Biochemist: This site on a macrolide ABC transporter ATP-binding protein from Bacillota mixes greasy and aromatic side chains with charged and amide groups. A binder has to cover the former without stranding the latter away from water.

The target sequence is: MNCIELNGINKHFEVGERKNVLKGISLHINSGEMIAIMGPSGSGKSTLLNILGLLDRPTSGTYYLEEKDTNILKEKERAFTRNKNIGFVFQNFNLINELSALENVKLNLQFYNLYSKRKVDHKEALRRSKEALIAVGLEEHINKRPLQLSGGQQQRVAIARAIVNNPAFILADEPTGALDSSTTEEIMQVFKRLHQQGNTLIIVTHNKEVAKQCDRIIEIKDGEIVTSGKREDGS

The starting nanobody is: EVQLVESGGGLVQPGRSLTLSCAASGFTISPYANGWYRQAPGKQRELVAAIQDENEDYADSVKGRFTISRDNAKNSIYLQMNSLRPEDTALYYCAAISILKLESYWGQGTQVTVSS

Backbone model:
Amino acid sequence: MNCIELNGINKHFEVGERKNVLKGISLHINSGEMIAIMGPSGSGKSTLLNILGLLDRPTSGTYYLEEKDTNILKEKERAFTRNKNIGFVFQNFNLINELSALENVKLNLQFYNLYSKRKVDHKEALRRSKEALIAVGLEEHINKRPLQLSGGQQQRVAIARAIVNNPAFILADEPTGALDSSTTEEIMQVFKRLHQQGNTLIIVTHNKEVAKQCDRIIEIKDGEIVTSGKREDGS
Amino acid sequence: EVQLVESGGGLVQPGRSLTLSCAASGFTISPYANGWYRQAPGKQRELVAAIQDENEDYADSVKGRFTISRDNAKNSIYLQMNSLRPEDTALYYCAAISILKLESYWGQGTQVTVSS
């Protein structure tokens, strides 16, 4: 099933002279794929991440998410779509220190309830949040606050938060960049398990060892895709 | 200086009402999801009520009794607490949370004690 379809995505910024950061990006990602996006500094990969995450708009071109045109979404609908359909994982975890691991994960369901006409009640939100934490191997730490957790444990909480809404895809921005090599491998095993369970993952990284663990590697240089994998299954 | 300051807590009898206020300074609350959390002794901090734009959500234990509101012109958040019960006794915190940045601002809390 088609998860993400980018057709001729352009992005430029007009601060002083016009800067063309993305130059006709076309990309197709099916549900259940695990994709790496790589590129040097200045390649446009962060701009592409922001467009994929609905954090920025393309200048031109189309972005369909689960066959829905994202260009026509107004800001309130974009906020709902980000919360429901996109699971974010960040290099520096971005956990709320005042909340336990459980409450950090529940936060995405609480925000879902702010936008949805059909709300998730407290009992269901608790159940889903505990299940997400179990799925990342943190059952014994659900009541700990971020500062009581290792970096690897904090990233597992962030991954649990990312999956709790059953997103269309997980978008990870340098998710192992702040971790040592042994902890990096532990986090990659969590991602692989989630992928095996049918999750769609897009990992933006400079780390070649991380990238080679993905189904496809998409390389971006000077605002253009220069290497992309072919899909093998005919979806 | 970024600051959230709660007020309006106190000792009340069961069945009575209180209004909590939270004034923000050093930033604008309207882009954030705003909320009230509470923490009873020996318990975890829990969401009481949240508001963003015109949308509200409530913990099951307070639904129908508490009402959250926001006044963007006064940069302030309110919690109307009706039909108070002893189980509502807690330290109440005001919060402003950005889901995109996972950034949060918290007050120091205002104590609400419900006893006869």
């Amino acid at each position: 099933m088609n998860c993400i379809e980018l057709n001729g995505i352009n992005k430029h910024f007009e601060v002083g002279e016009r800067k063309n950061v993305l130059k006709g990006i076309s990309l197709h990602i099916n549900s259940g794929e695990m994709i790496a996006i790589m590129g040097p500094s200045g390649s446009g990969k962060s701009t592409l991440l922001n467009i994929l995450g609905l954090l920025d708009r393309p200048t031109s071109g189309t972005y369909y998410l689960e066959e829905k045109d994202t260009n026509i979404l107004k800001e309130k609908e974009r906020a709902f779509t980000r919360n429901k359909n996109i699971g974010f994982v960040f290099q520096n975890f971005n956990l709320i220190n005042e909340l336990s691991a459980l409450e950090n994960v529940k936060l995405n369901l609480q925000f879902y309830n702010l936008y949805s006409k059909r709300k998730v009640d407290h009992k269901e939100a608790l159940r889903r949040s505990k299940e997400a934490l179990i799925a990342v191997g943190l059952e014994e730490h659900i009541n700990k606050r971020p500062l009581q957790l290792s970096g690897g444990q904090q990233q597992r909480v962030a991954i649990a938060r990312a999956i709790v809404n059953n997103p269309a895809f997980i978008l990870a921005d340098e998710p192992t960049g702040a971790l040592d090599s042994s902890t990096t491998e532990e986090i990659m095993q969590v991602f692989k398990r989630l992928h095996q369970q049918g999750n769609t993952l897009i990992i933006v990284t400079h780390n070649k060892e991380v990238a080679k663990q993905c189904d496809r590697i998409i390389e971006i240089k000077d605002g253009e895709i220069v290497t992309s994998g072919k899909r093998e299954d005919g979806s | 200086e970024v600051q959230l300051v709660e007020s309006g807590g106190g000792l009340v009898q069961p069945g009575r009402s209180l209004t909590l206020s939270c004034a923000a300074s050093g930033f604008t609350i309207s882009p954030y999801a705003n909320g009230w959390y509470r923490q009873a002794p020996g318990k975890q901090r829990e969401l009481v009520a949240a508001i963003q734009d015109e949308n509200e959500d409530y913990a099951d234990s307070v639904k129908g009794r508490f009402t959250i509101s926001r006044d963007n012109a006064k940069n302030s958040i309110y919690l109307q607490m009706n039909s108070l019960r002893p189980e509502d006794t807690a330290l109440y915190y005001c919060a402003a949370i950005s889901i995109l940045k996972l950034e949060s601002y918290w007050g120091q809390g205002t104590q609400v004690t419900v006893s006869s």

Structural biologist: The structures are computed, so every effect on binding is a prediction rather than a measurement. Numbering runs sequentially along each chain, without an antibody scheme. Each trial alters the template, meaning the best design so far.

Biochemist: How would you characterise the effect of I51L, in the binder's CDR2?

Structural biologist: Predicted binding is essentially unaltered. Either isomer only grazes target L114, so moving the branch point probably matters little. The template keeps I51.

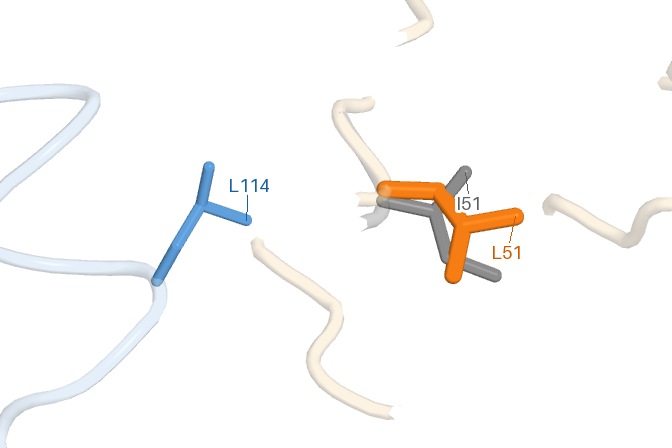
I51L beside target L114, with the old side chain gray, the new one orange and the target blue. Only one of the repeated predictions is pictured each time, with dashes for its possible hydrogen bonds; a bond that most other predictions lack is treated as absent in the text.

Biochemist: Your verdict on D57Y, also in CDR2: tighter, looser or the same?

Structural biologist: Looser, by prediction. Binder D57 lies against target N113 and hydrogen bonds to it. Tyrosine touches target N113 and L114 but makes no such bond. I infer that a bulky ring suits this polar spot poorly, and D57 stays.

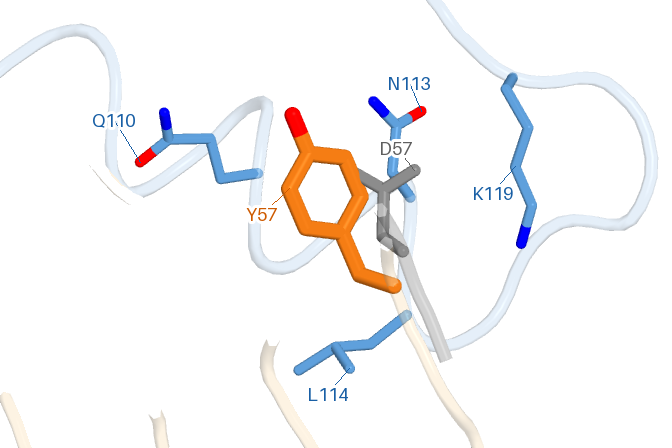
D57Y with target Q110, N113, L114 and K119.

Biochemist: Is Q52K+E56T, in the same loop, likely to make the binder stickier?

Structural biologist: Yes, it is predicted to be stickier. Binder Q52 hydrogen bonds to target Y115, whereas lysine rests against target L114 and Y115, plausibly using its long hydrocarbon stem. Binder position 56 loses its charge but keeps its backbone hydrogen bond to target K119. Neither substitution can take sole credit, and both enter the template.

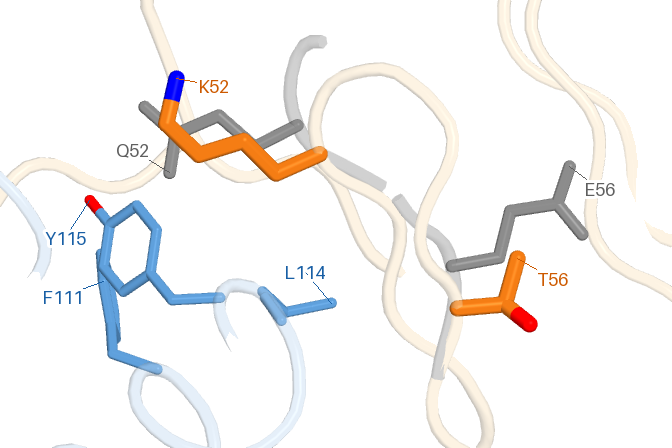
Q52K+E56T with target F111, L114 and Y115.

Biochemist: How do you rate A50V+I99L, in CDR2 and CDR3?

Structural biologist: Most likely neutral, according to the models. Valine meets target L114 as alanine does. Binder I99 touches target L107, F111 and R161, while leucine retains only F111. Binder Y37 also loses its hydrogen bond to target Q110, and binder K52 its contact with target L114. The contacts don't explain why these losses cost so little. The template stands.

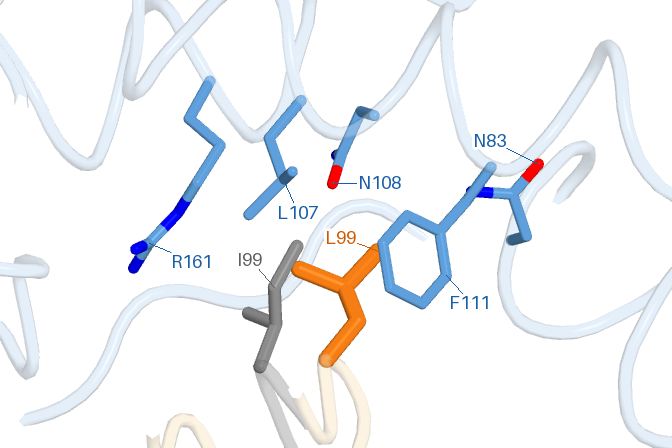
I99L with target N83, L107, N108, F111 and R161.

Biochemist: What does D57N+S104E, again spanning CDR2 and CDR3, do to binding?

Structural biologist: Modelled binding stays about level. Asparagine still touches target N113 but lacks the hydrogen bond. Glutamate keeps serine's contact with target I96 and bonds to the backbone of target N97.

Elsewhere, binder R45 gains a salt bridge to target E98, and the backbone of binder I99 bonds to target N94. Binder Y37 and W106 lose their hydrogen bonds to target Q110 and E98, respectively, and binder K52 leaves target L114. Gains and losses may cancel, and neither substitution is kept.

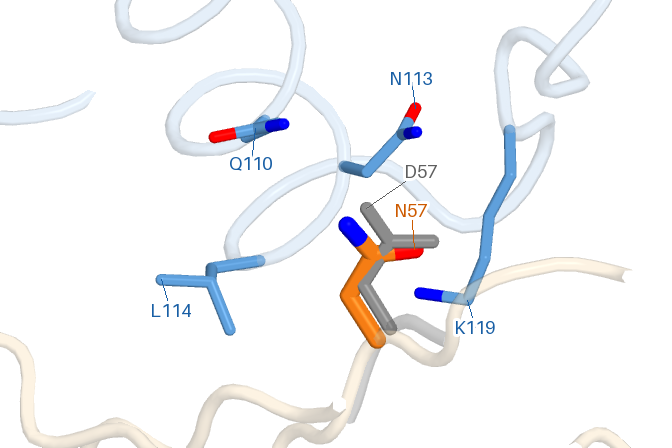
D57N with target Q110, N113, L114 and K119.

Biochemist: Tighter, looser or the same for A50D+D53P, both in CDR2?

Structural biologist: Far looser, the prediction says. In the template, binder A50 sits against target L114 and binder D53 just brushes target K76. The variant cannot be placed reliably, so its contacts are unknown. A carboxylate beside leucine could be costly to bury, and proline could distort the loop, but this trial cannot separate them. Both are dropped.

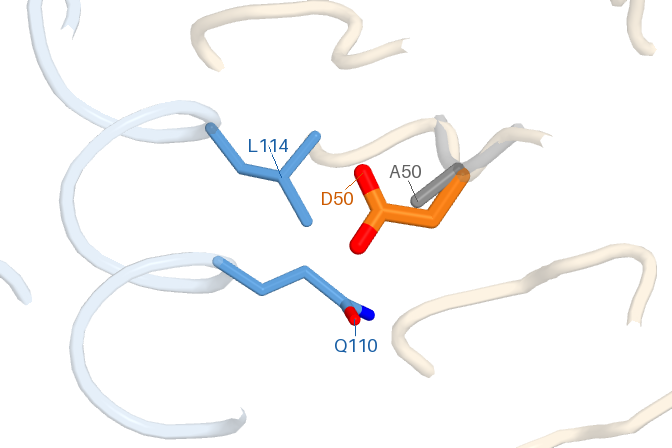
A50D, with the variant laid onto the earlier design's pose, beside target Q110 and L114.

Biochemist: Would E54D, in CDR2, make it stickier?

Structural biologist: No, binding is expected to be about unchanged. Neither acid makes lasting contact with the target, so shortening the side chain presumably disturbs little. E54 remains.

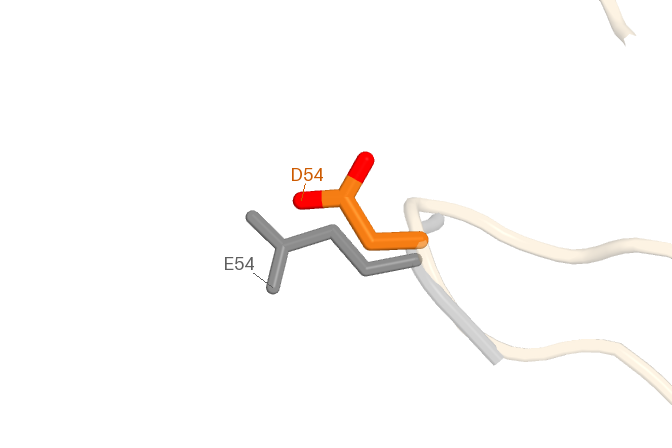
E54D, with no target residue close enough to draw.

Biochemist: How does I97D, in CDR3, rate?

Structural biologist: Very harmful, going by the prediction. Binder I97 nestles against target I96, L107 and F111, and with aspartate no dependable bound arrangement emerges. The likely reason is that it removes hydrophobic packing and offers a charge to side chains that cannot solvate it. The template keeps I97.

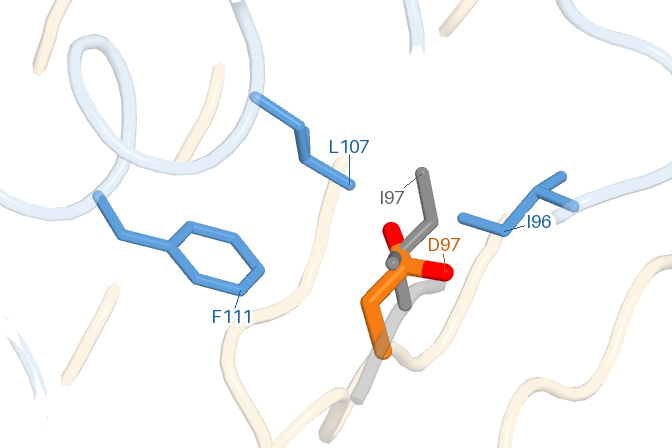
I97D with target I96, L107 and F111.

Biochemist: What is the effect of D57Y+I97L+I99Y, across CDR2 and CDR3?

Structural biologist: Predicted binding suffers. Binder Y57 touches target N113 without aspartate's hydrogen bond, and binder L97 keeps target I96 but loses L107 and F111. Binder Y99 retains target F111, trading L107 and R161 for packing and a hydrogen bond with target N108. The bonds from binder Y37 to target Q110 and from the binder T56 backbone to target K119 also disappear.

D57Y is unfavourable alone on the starting design, so I can't assign the loss to the CDR3 substitutions. None is carried forward.

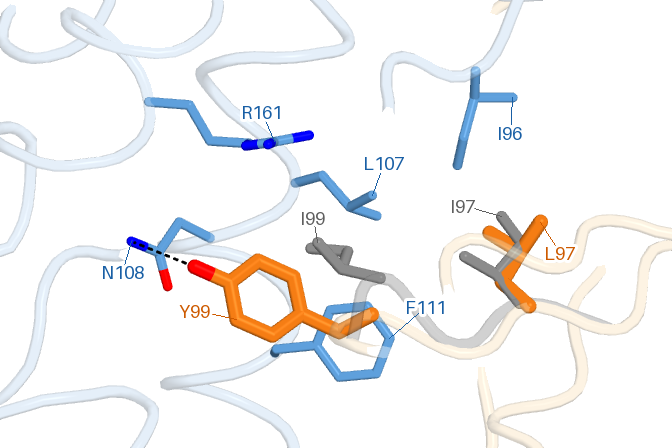
I97L+I99Y with target I96, L107, N108, F111 and R161.

Biochemist: And your verdict on S104A, in CDR3?

Structural biologist: Tighter, as modelled. Serine and alanine both touch target I96, but alanine brings no hydroxyl to that nonpolar neighbour. Binder I99 now reaches target Y115, binder L102 meets target F111, and the backbone of binder K101 hydrogen bonds to target N94. The small methyl group may let the loop settle better. S104A joins the template.

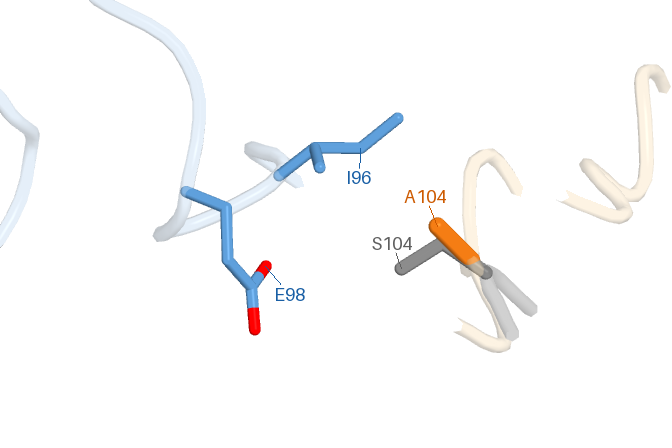
S104A with target I96 and E98.

Biochemist: Is the binder likely to be stickier with Y58Q+A59V+K101T, in CDR2 and CDR3?

Structural biologist: Yes, stickier is the prediction. The backbone of binder Y58 hydrogen bonds to target H122, which glutamine only skims. Meanwhile, valine at binder position 59 packs against that histidine, where alanine hardly reaches. Binder T101 preserves the backbone bond to target N94, and binder D60 gains a hydrogen bond to the backbone of target K123.

A better fit around the histidine is plausible, though no substitution is isolated. All three enter the template.

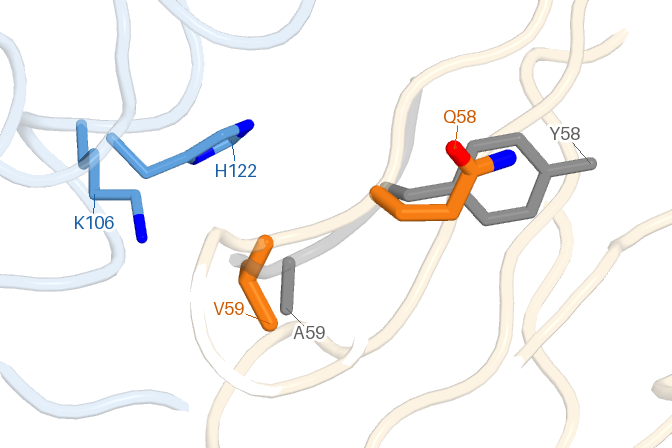
Y58Q+A59V with target K106 and H122.

Biochemist: How would you rate L100E, in CDR3?

Structural biologist: Probably neutral for computed binding. Glutamate lies against target R82 as leucine does and adds a salt bridge, while binder D60 loses its bond to target K123. That loss, or the cost of stripping water from the charges, may offset the new pairing. L100 stays.

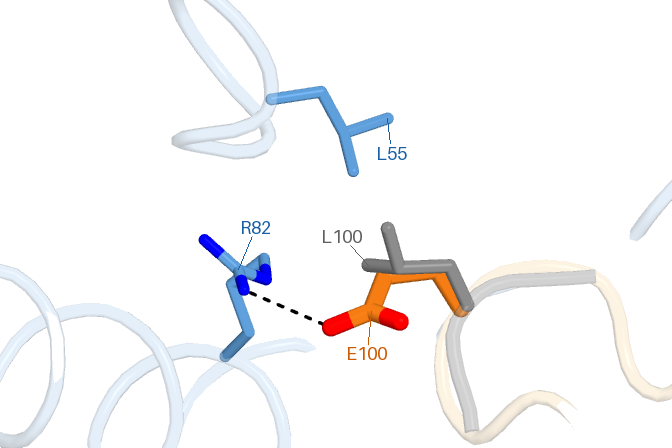
L100E with target L55 and R82.

Biochemist: How does Q58V, in CDR2, affect binding?

Structural biologist: It is predicted to make little difference. Glutamine's faint touch on target H122 gives way to no persistent contact, and the bond from binder D60 to target K123 is again lost. This suggests that neither interaction is decisive. The template keeps Q58.

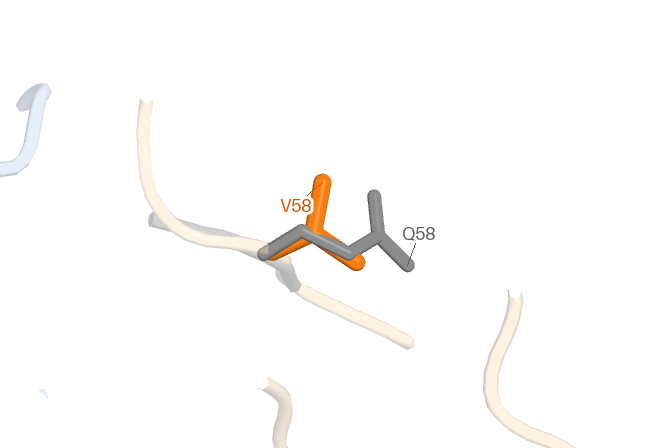
Q58V, with no target residue near enough to draw.

Biochemist: Tighter, looser or the same with T56M, in CDR2?

Structural biologist: About the same, by prediction. Both residues hydrogen bond to target K119 through their backbone, which probably explains the indifference to this swap. T56 is retained.

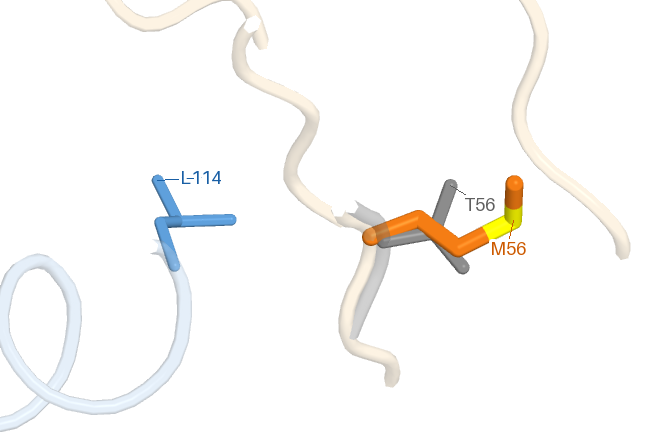
T56M with target L114.

Biochemist: Which design comes out best overall?

Structural biologist: The one carrying Q52K+E56T+Y58Q+A59V+K101T+S104A. It is predicted to bind far better than the starting nanobody, and its interface is modelled with confidence.

Its sequence is: EVQLVESGGGLVQPGRSLTLSCAASGFTISPYANGWYRQAPGKQRELVAAIKDENTDQVDSVKGRFTISRDNAKNSIYLQMNSLRPEDTALYYCAAISILTLEAYWGQGTQVTVSS

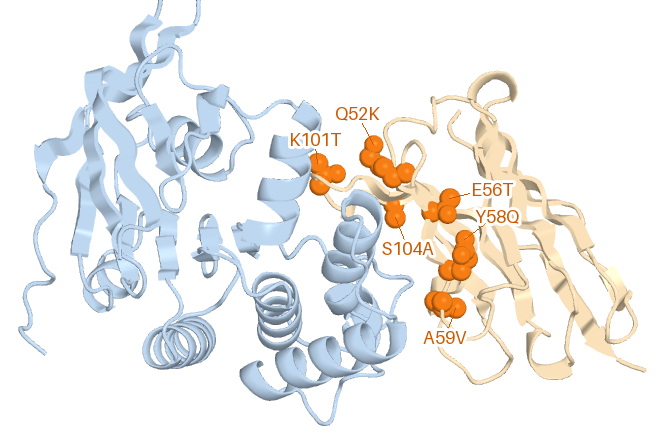
The whole final complex, with the target pale blue, the binder pale orange and side chains that differ from the start as orange spheres.

Biochemist: So what does this target want from a binder?

Structural biologist: The predictions favour nonpolar cover for target I96, F111, L114 and Y115. CDR3 supplies it through I97, I99, L102 and a small alanine at 104, the only substitution that helps in isolation. Binder A33 adds contact with target F111, while binder A50, K52 and N55 surround target L114. The framework contributes too, with Y37, R45 and W106 around target E98 and L99, although no trial varies them.

At the polar edge, the models favour aspartate over tyrosine at binder 57, facing target N113 and H122, with binder V59 against that histidine. K52 and T56 are supported as a pair, and Q58, V59 and T101 as a group. Binder positions 56 and 101 bond through their backbones, and 51, 54, 56 and 100 tolerate the single swaps tried.

The predictions argue most strongly against aspartate at binder 97 and the A50D+D53P combination, and also against a bulky ring at 57. They give no reason to expect that an added salt bridge alone will tighten binding.